The starting design was an antibody Fv modelled against an SDR family NAD(P)-dependent oxidoreductase from Oscillatoriophycideae, or possibly one domain of it.

Target: MSKELFDLTGKVAIVTGAARGLGKAIAQGLANAGASVVIADIDYVEAEATARTIGNALALDVDVTVRAACLQLVNQTLTHYGKLDIMVCNAGVDIIKPAEELAENEWDAILMLT

Starting design: VH: QVQLQESGPGLVEPSGTLSLTCAVSGGSNFSRQSWTWVRQTPGTGLEWIGEILGGVKTYYNPSLKSRVTISVDKSKNQFSLKLSSVIAADTAAYYCARIHHYPHYFDYWGQGTLVTVSS VL: DIQMTQSPSSLSASVGDRVSITCRASQNIGNFLNWYQQKPGKAPKLLINAASTLQSGVPSRVSGSGSGTDFTLTISSLQSEDFATYYCQQGYGPYLTFGQGTKVEIK

All structures and binding effects described here came from calculation rather than experiment. Numbering runs sequentially along each chain, and residues without a VH or VL label belong to the target.

The Fv lay across a target helix bearing Tyr44, Glu48, Ala49 and Arg52, and the loop and strand that follow it. In CDR-H1, VH Arg32 rested on Tyr44 and formed a salt bridge with Asp61. In CDR-H2, VH Glu51 paired with Arg52, while VH Leu53, Lys57 and Tyr59 packed along the helix. In CDR-H3, VH His101 hydrogen-bonded to Tyr44, VH His104 did so to Glu48, and VH Tyr102 lay against Leu58 and His80. VL Phe32 and Tyr92 met the loop at Gly55 and Asn56. Each mutant was built from and compared with the working design, meaning the best so far.

## Mutant 1: VH H104Y

VH His104 in CDR-H3 hydrogen-bonded to Glu48 and packed against Arg52. With tyrosine in its place, predicted affinity rose, and the mutant became the working design. VH Tyr104 kept both interactions and also packed on Glu48, probably because its larger ring covered more of the helix while still offering a hydrogen-bond donor. Nearby, VH Tyr102 gained a hydrogen bond to Asn56, although VH Leu53 lost contact with Ala49 and VH His101 stopped packing on Tyr44.

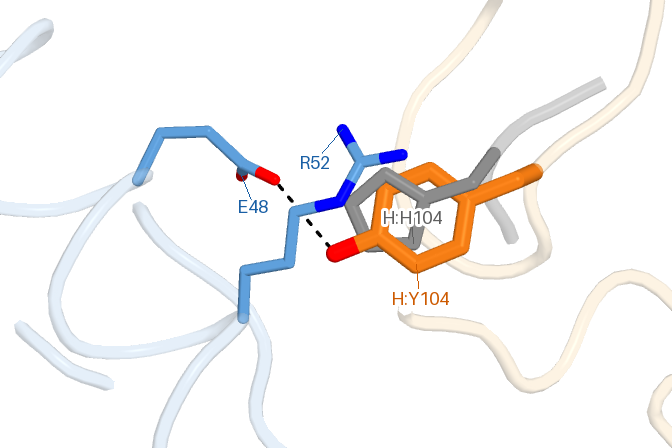
VH H104Y is shown with Glu48 and Arg52, the old side chain in gray, the new one in orange and target residues in blue. Only one of the repeated predictions is pictured each time, with dashes for its possible hydrogen bonds; the discussion ignores those that don't recur across predictions.

## Mutant 2: VH Y102H + Y104N

VH Tyr102 hydrogen-bonded to Asn56 and Tyr81 and packed against them, Ala57, Leu58 and His80, while VH Tyr104 held Glu48 and Arg52. Shrinking both residues ranked far worse, and the complex could not be modelled reliably. The loss of aromatic surface in CDR-H3 was a plausible cause, but the two effects were not separated.

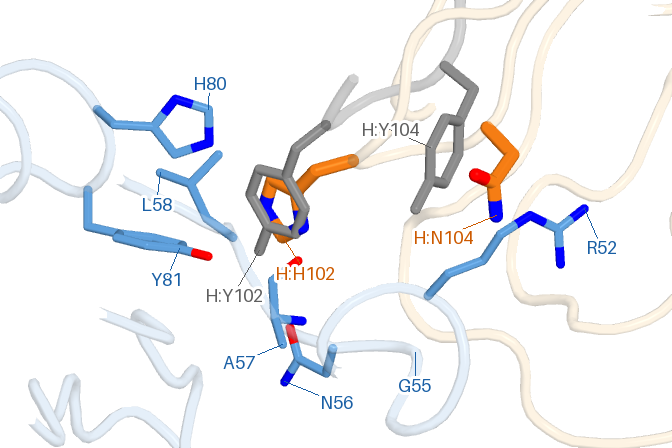
VH Y102H + Y104N is shown with Arg52, Asn56, Leu58, His80 and Tyr81.

## Mutant 3: VH V56T

VH Val56 in CDR-H2 only grazed Val45. Threonine was predicted to be harmless but no improvement, so valine stayed. The new residue made the same marginal contact, suggesting that a similarly shaped, more polar side chain mattered little at this edge.

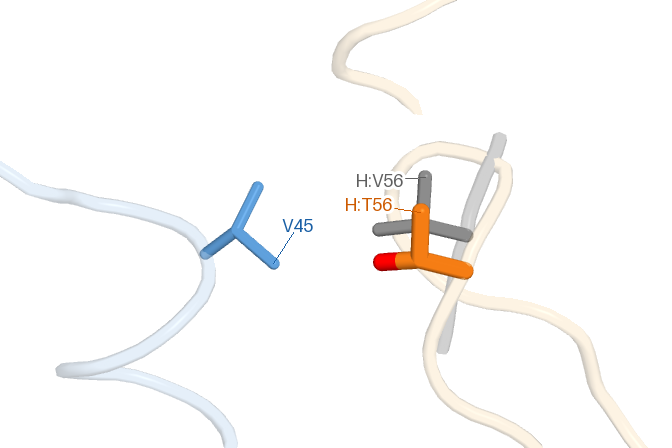
VH V56T is shown beside Val45.

## Mutant 4: VH Y104L + VL Y92R

VH Tyr104 engaged Glu48 and Arg52, whereas VL Tyr92 in CDR-L3 just brushed Asn56. Computed binding went down sharply for the pair, with no dependable placement on the target. Leucine could not hydrogen-bond to Glu48, and arginine added charge beside a neutral loop; either might have contributed.

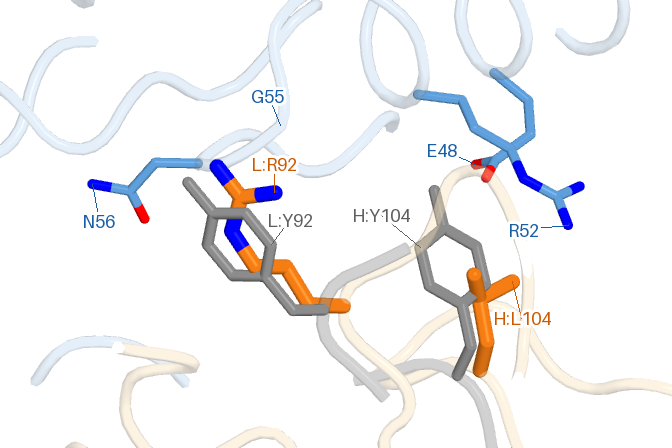
VH Y104L + VL Y92R is shown with Glu48, Arg52, Gly55 and Asn56.

## Mutant 5: VH H101N

VH His101 hydrogen-bonded to Tyr44 and packed against Glu48. The asparagine mutant ranked worse, and its position on the target was uncertain. Asparagine can also form hydrogen bonds, so the reach or flat face of the imidazole ring probably mattered as well.

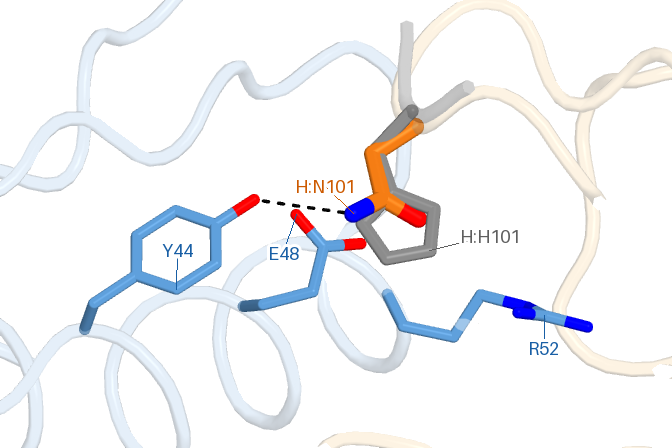
VH H101N is shown with Tyr44, Glu48 and Arg52.

## Mutant 6: VH L53F + Y104K

VH Leu53 packed on Val45 and Glu48, next to the Glu48 and Arg52 contacts of VH Tyr104. The double substitution left predicted affinity about level and was not kept. The Fv sat differently, however, with VH Phe53 on Ile42 and VH Lys104 in a salt bridge with Asp61. The tie therefore said little about whether either residue suited the original arrangement.

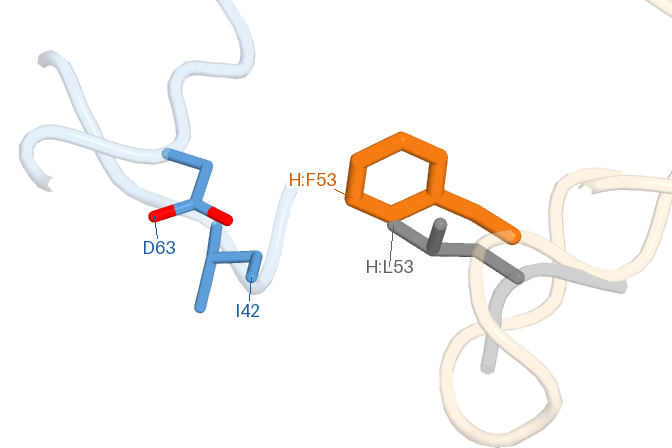
VH L53F is shown with Ile42 and Asp63, with the two designs superimposed.

## Mutant 7: VH H101Y

VH His101, bonded to Tyr44 and resting on Glu48, was next changed to tyrosine. This was predicted to be very harmful, and no convincing complex emerged. Tyrosine is longer and carries its polar group farther out, so it may have been unable to reproduce the histidine's bonding geometry.

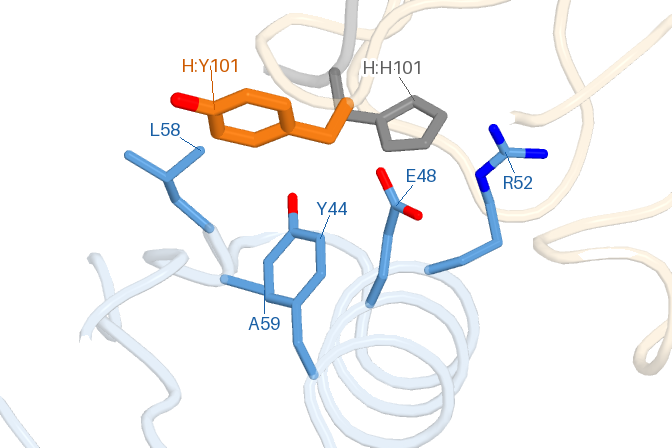
VH H101Y is shown with Tyr44, Glu48, Arg52 and Leu58.

## Mutant 8: VH E51N

VH Glu51 in CDR-H2 formed a salt bridge with Arg52. With asparagine there, predicted affinity fell steeply and the Fv had no well-defined position. The shorter, neutral side chain presumably left the arginine without its charge partner in the middle of the interface.

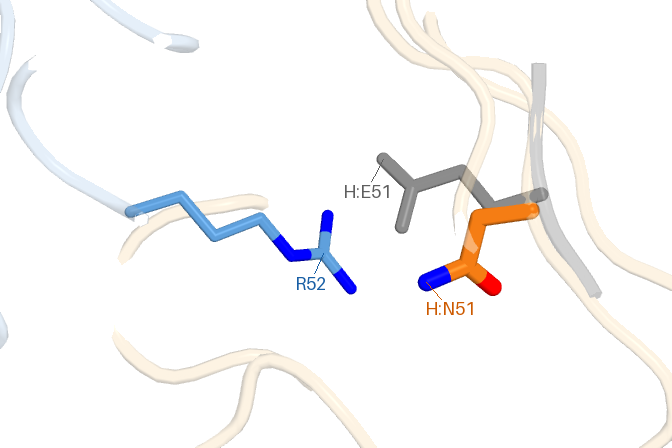
VH E51N is shown with Arg52, overlaid on the earlier complex.

## Mutant 9: VL F32E

VL Phe32 in CDR-L1 lightly touched Asn56. Glutamate ranked worse. It made the same slight contact, and VL Pro94 newly packed on Arg52. These contacts did not explain the decline, though a carboxylate without a positive partner may have been costly to desolvate.

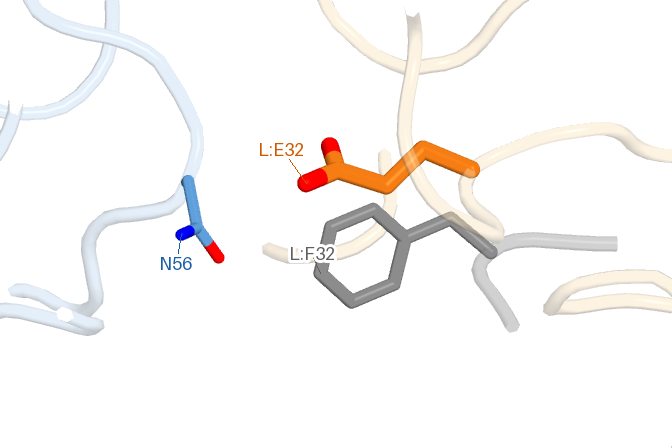
VL F32E is shown beside Asn56.

## Mutant 10: VH Y102V

VH Tyr102 spanned Asn56 to Leu58 and reached His80 and Tyr81. On substitution with valine, computed binding went down and the modelled placement became unreliable. A short aliphatic side chain could probably neither cover this broad patch nor satisfy its polar groups.

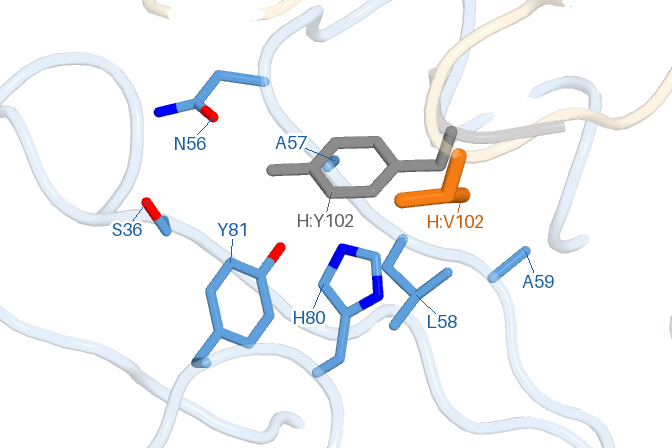
VH Y102V is shown with Asn56, Ala57, Leu58, His80 and Tyr81, overlaid on the earlier complex.

## Mutant 11: VH R32W

VH Arg32 lay on Tyr44 and paired with Asp61. The tryptophan mutant ranked far worse and yielded no trustworthy complex. An indole might pack against tyrosine but cannot form a salt bridge, so lost charge, added bulk or both were the likely cause.

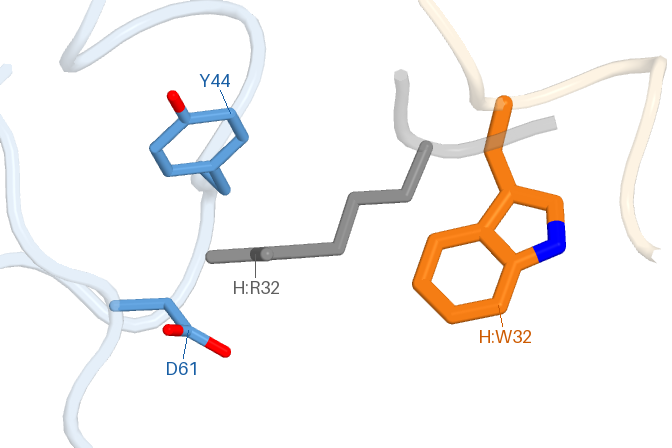
VH R32W is shown with Tyr44 and Asp61.

## Mutant 12: VH Y59R + VL Y92V

VH Tyr59 in CDR-H2 packed against Arg52, and VL Tyr92 skimmed Asn56. Together the substitutions were predicted to be strongly harmful, leaving the binding mode unresolved. An arginine in place of the ring beside Arg52 could have been repulsive, but a contribution from VL Val92 was not excluded.

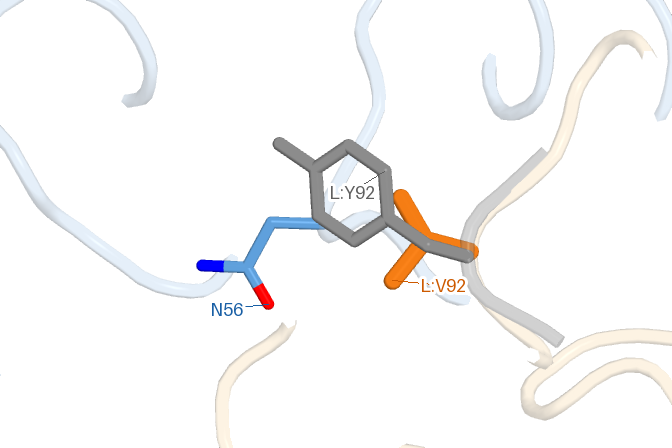
VL Y92V is shown with Asn56, overlaid on the earlier complex.

## Mutant 13: VH E51L + VL Y92W

This pair replaced VH Glu51, the charge partner of Arg52, and VL Tyr92 at the fringe of Asn56. Predicted affinity dropped far below that of the working design, and no clear orientation was found. Loss of the salt bridge could have sufficed, as mutant 8 suggested, so the effect of the tryptophan remained unknown.

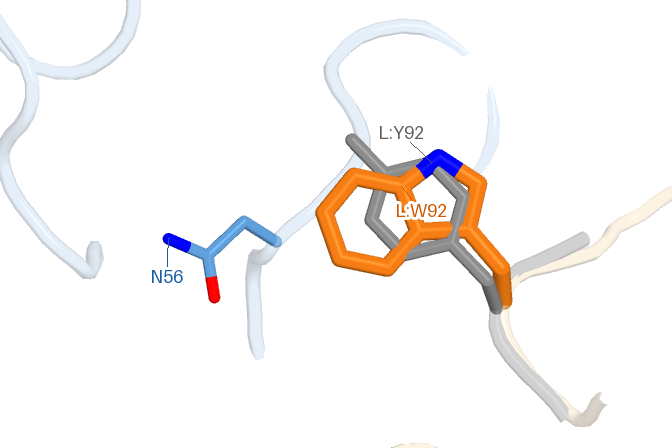
VL Y92W is shown with Asn56, overlaid on the earlier complex.

## Mutant 14: VH Y102H + VL F32Y

VH Tyr102 covered the patch from Asn56 to Leu58, His80 and Tyr81, while VL Phe32 made only glancing contact with Asn56. Computed binding went up, and both substitutions entered the working design. VH His102 packed on Glu48 and Leu58 and hydrogen-bonded to Glu48 and the Ala57 backbone, while the new hydroxyl of VL Tyr32 bonded to His80.

The two rings may have shared this polar surface more effectively, but neither was tested alone. Because mutant 2 also carried VH Y102H, its decline more likely involved VH Asn104 or the absence of VL Tyr32.

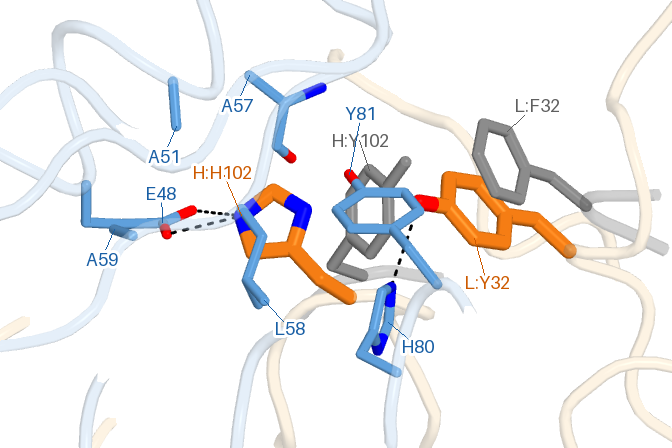
VH Y102H + VL F32Y is shown with Glu48, Ala57, Leu58, His80 and Tyr81.

## Mutant 15: VH Y104H + VL Y92F

VH Tyr104 bonded to Glu48 and packed on Arg52, and VL Tyr92 lay loosely against Gly55 and Asn56. Restoring the histidine while removing the VL hydroxyl ranked far worse, without a credible model of the complex. The direction agreed with mutant 1, although the size of the drop could not be assigned to either substitution.

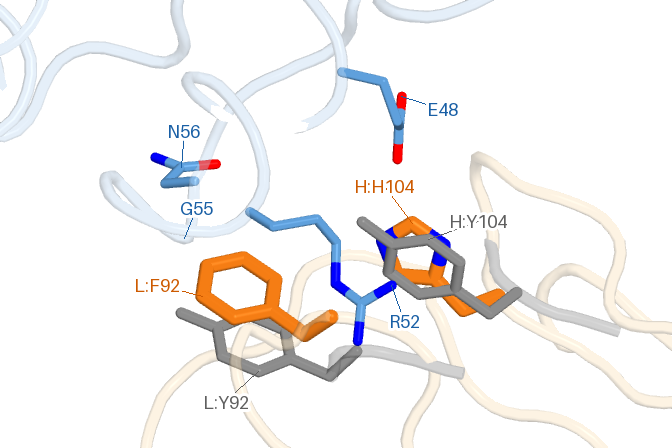
VH Y104H + VL Y92F is shown with Glu48, Arg52, Gly55 and Asn56.

## Mutant 16: VL L96K

VL Leu96 in CDR-L3 had no consistent contact with the target. Lysine was predicted to be helpful and was carried forward. Its own contact did not explain this, since it brought a positive charge close to Arg52. Elsewhere, VH Ser34 gained a hydrogen bond to Arg52, and VH Arg32 and Leu53 regained packing on Tyr44 and Ala49, respectively, while VH His102 lost its Glu48 contacts. The benefit may thus have come indirectly, from a small rearrangement of the interface.

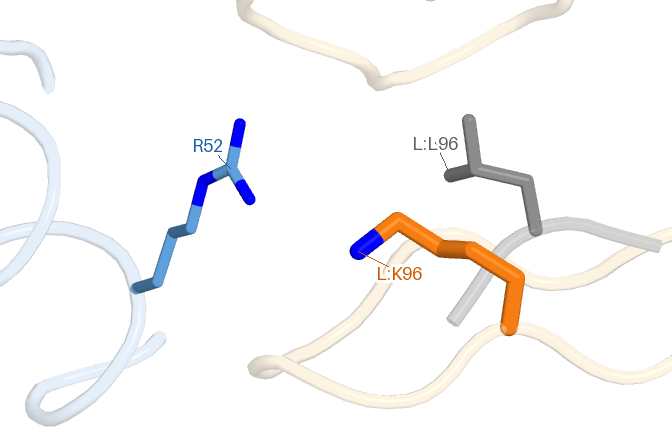
VL L96K is shown with Arg52.

## Mutant 17: VH Y104L

VH Tyr104, which hydrogen-bonded to Glu48 and packed on both it and Arg52, was now changed to leucine alone. Predicted affinity fell. VH Leu104 still packed on Arg52 but no longer engaged Glu48, and a new hydrogen bond from VL Tyr32 to Asn56 evidently did not compensate. Hydrophobic packing alone seemed insufficient here.

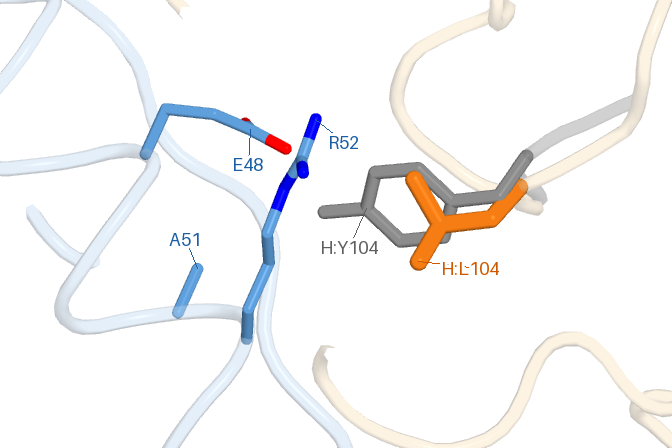
VH Y104L is shown with Glu48, Ala51 and Arg52.

## Mutant 18: VH H101F

By this stage VH His101 hydrogen-bonded to both Tyr44 and Arg52 and packed on Glu48. The phenylalanine mutant ranked worse. Its ring packed on Tyr44 and Glu48 but made neither hydrogen bond, and VH His102 lost its hold on His80. Taken with the asparagine and tyrosine mutants, this suggested a need for a ring that was both compact and polar.

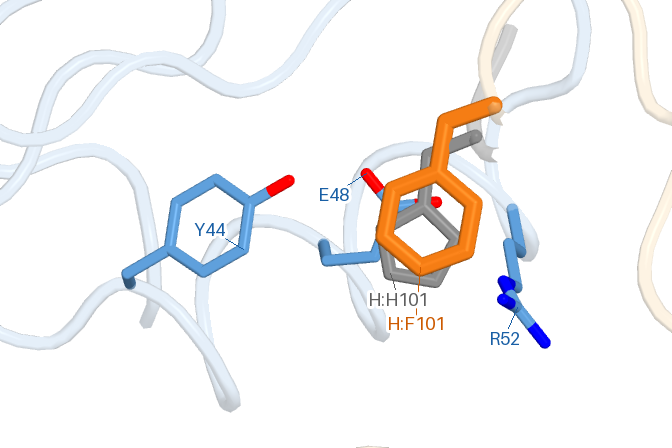
VH H101F is shown with Tyr44, Glu48 and Arg52.

## The final design and the target's preferences

The best design was mutant 16, carrying VH Y102H + H104Y and VL F32Y + L96K. It ranked far better than the start, and its interface was predicted with moderate confidence.

Final design: VH: QVQLQESGPGLVEPSGTLSLTCAVSGGSNFSRQSWTWVRQTPGTGLEWIGEILGGVKTYYNPSLKSRVTISVDKSKNQFSLKLSSVIAADTAAYYCARIHHHPYYFDYWGQGTLVTVSS VL: DIQMTQSPSSLSASVGDRVSITCRASQNIGNYLNWYQQKPGKAPKLLINAASTLQSGVPSRVSGSGSGTDFTLTISSLQSEDFATYYCQQGYGPYKTFGQGTKVEIK

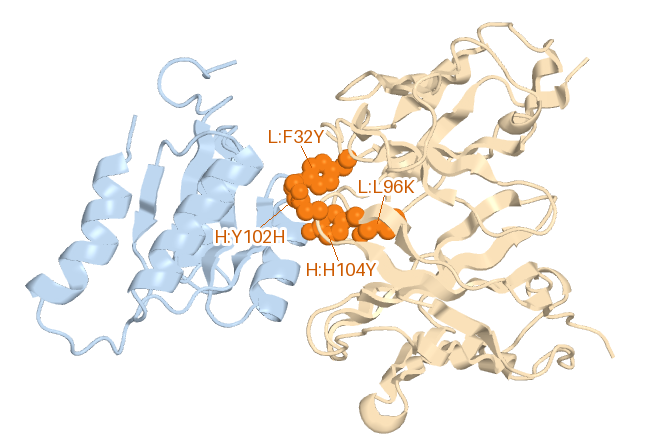
The whole final complex is shown with the target in pale blue, the binder in pale orange and the side chains that differ from the start as orange spheres.

The predictions favored a binder organized around Arg52 and Glu48. Arg52 was best met by an acidic side chain at VH 51, with hydrogen bonds from VH Ser34 and His101 and packing from VH Tyr59 and Tyr104. Tyrosine was preferred at VH 104, where it both covered and bonded to Glu48, and histidine outranked every alternative tried at VH 101. Arginine at VH 32 suited Tyr44 and Asp61, while VH Leu53 and Lys57 lined the helix, the lysine pairing with Glu46.

At the other side of the site, the predictions favored polar rings: VH His102 on Leu58 and His80, together with VL Tyr32, which in the final model bonded to the Gly55 backbone. VL Lys96 was favored despite the nearby like charge. VH 56 tolerated threonine, and the preference at VL 92 stayed unresolved because it was never changed alone. The computed results argued against removing the charges at VH 32 or VH 51, placing aliphatic residues at VH 102 or VH 104, enlarging or shrinking VH His101, and putting glutamate at VL 32.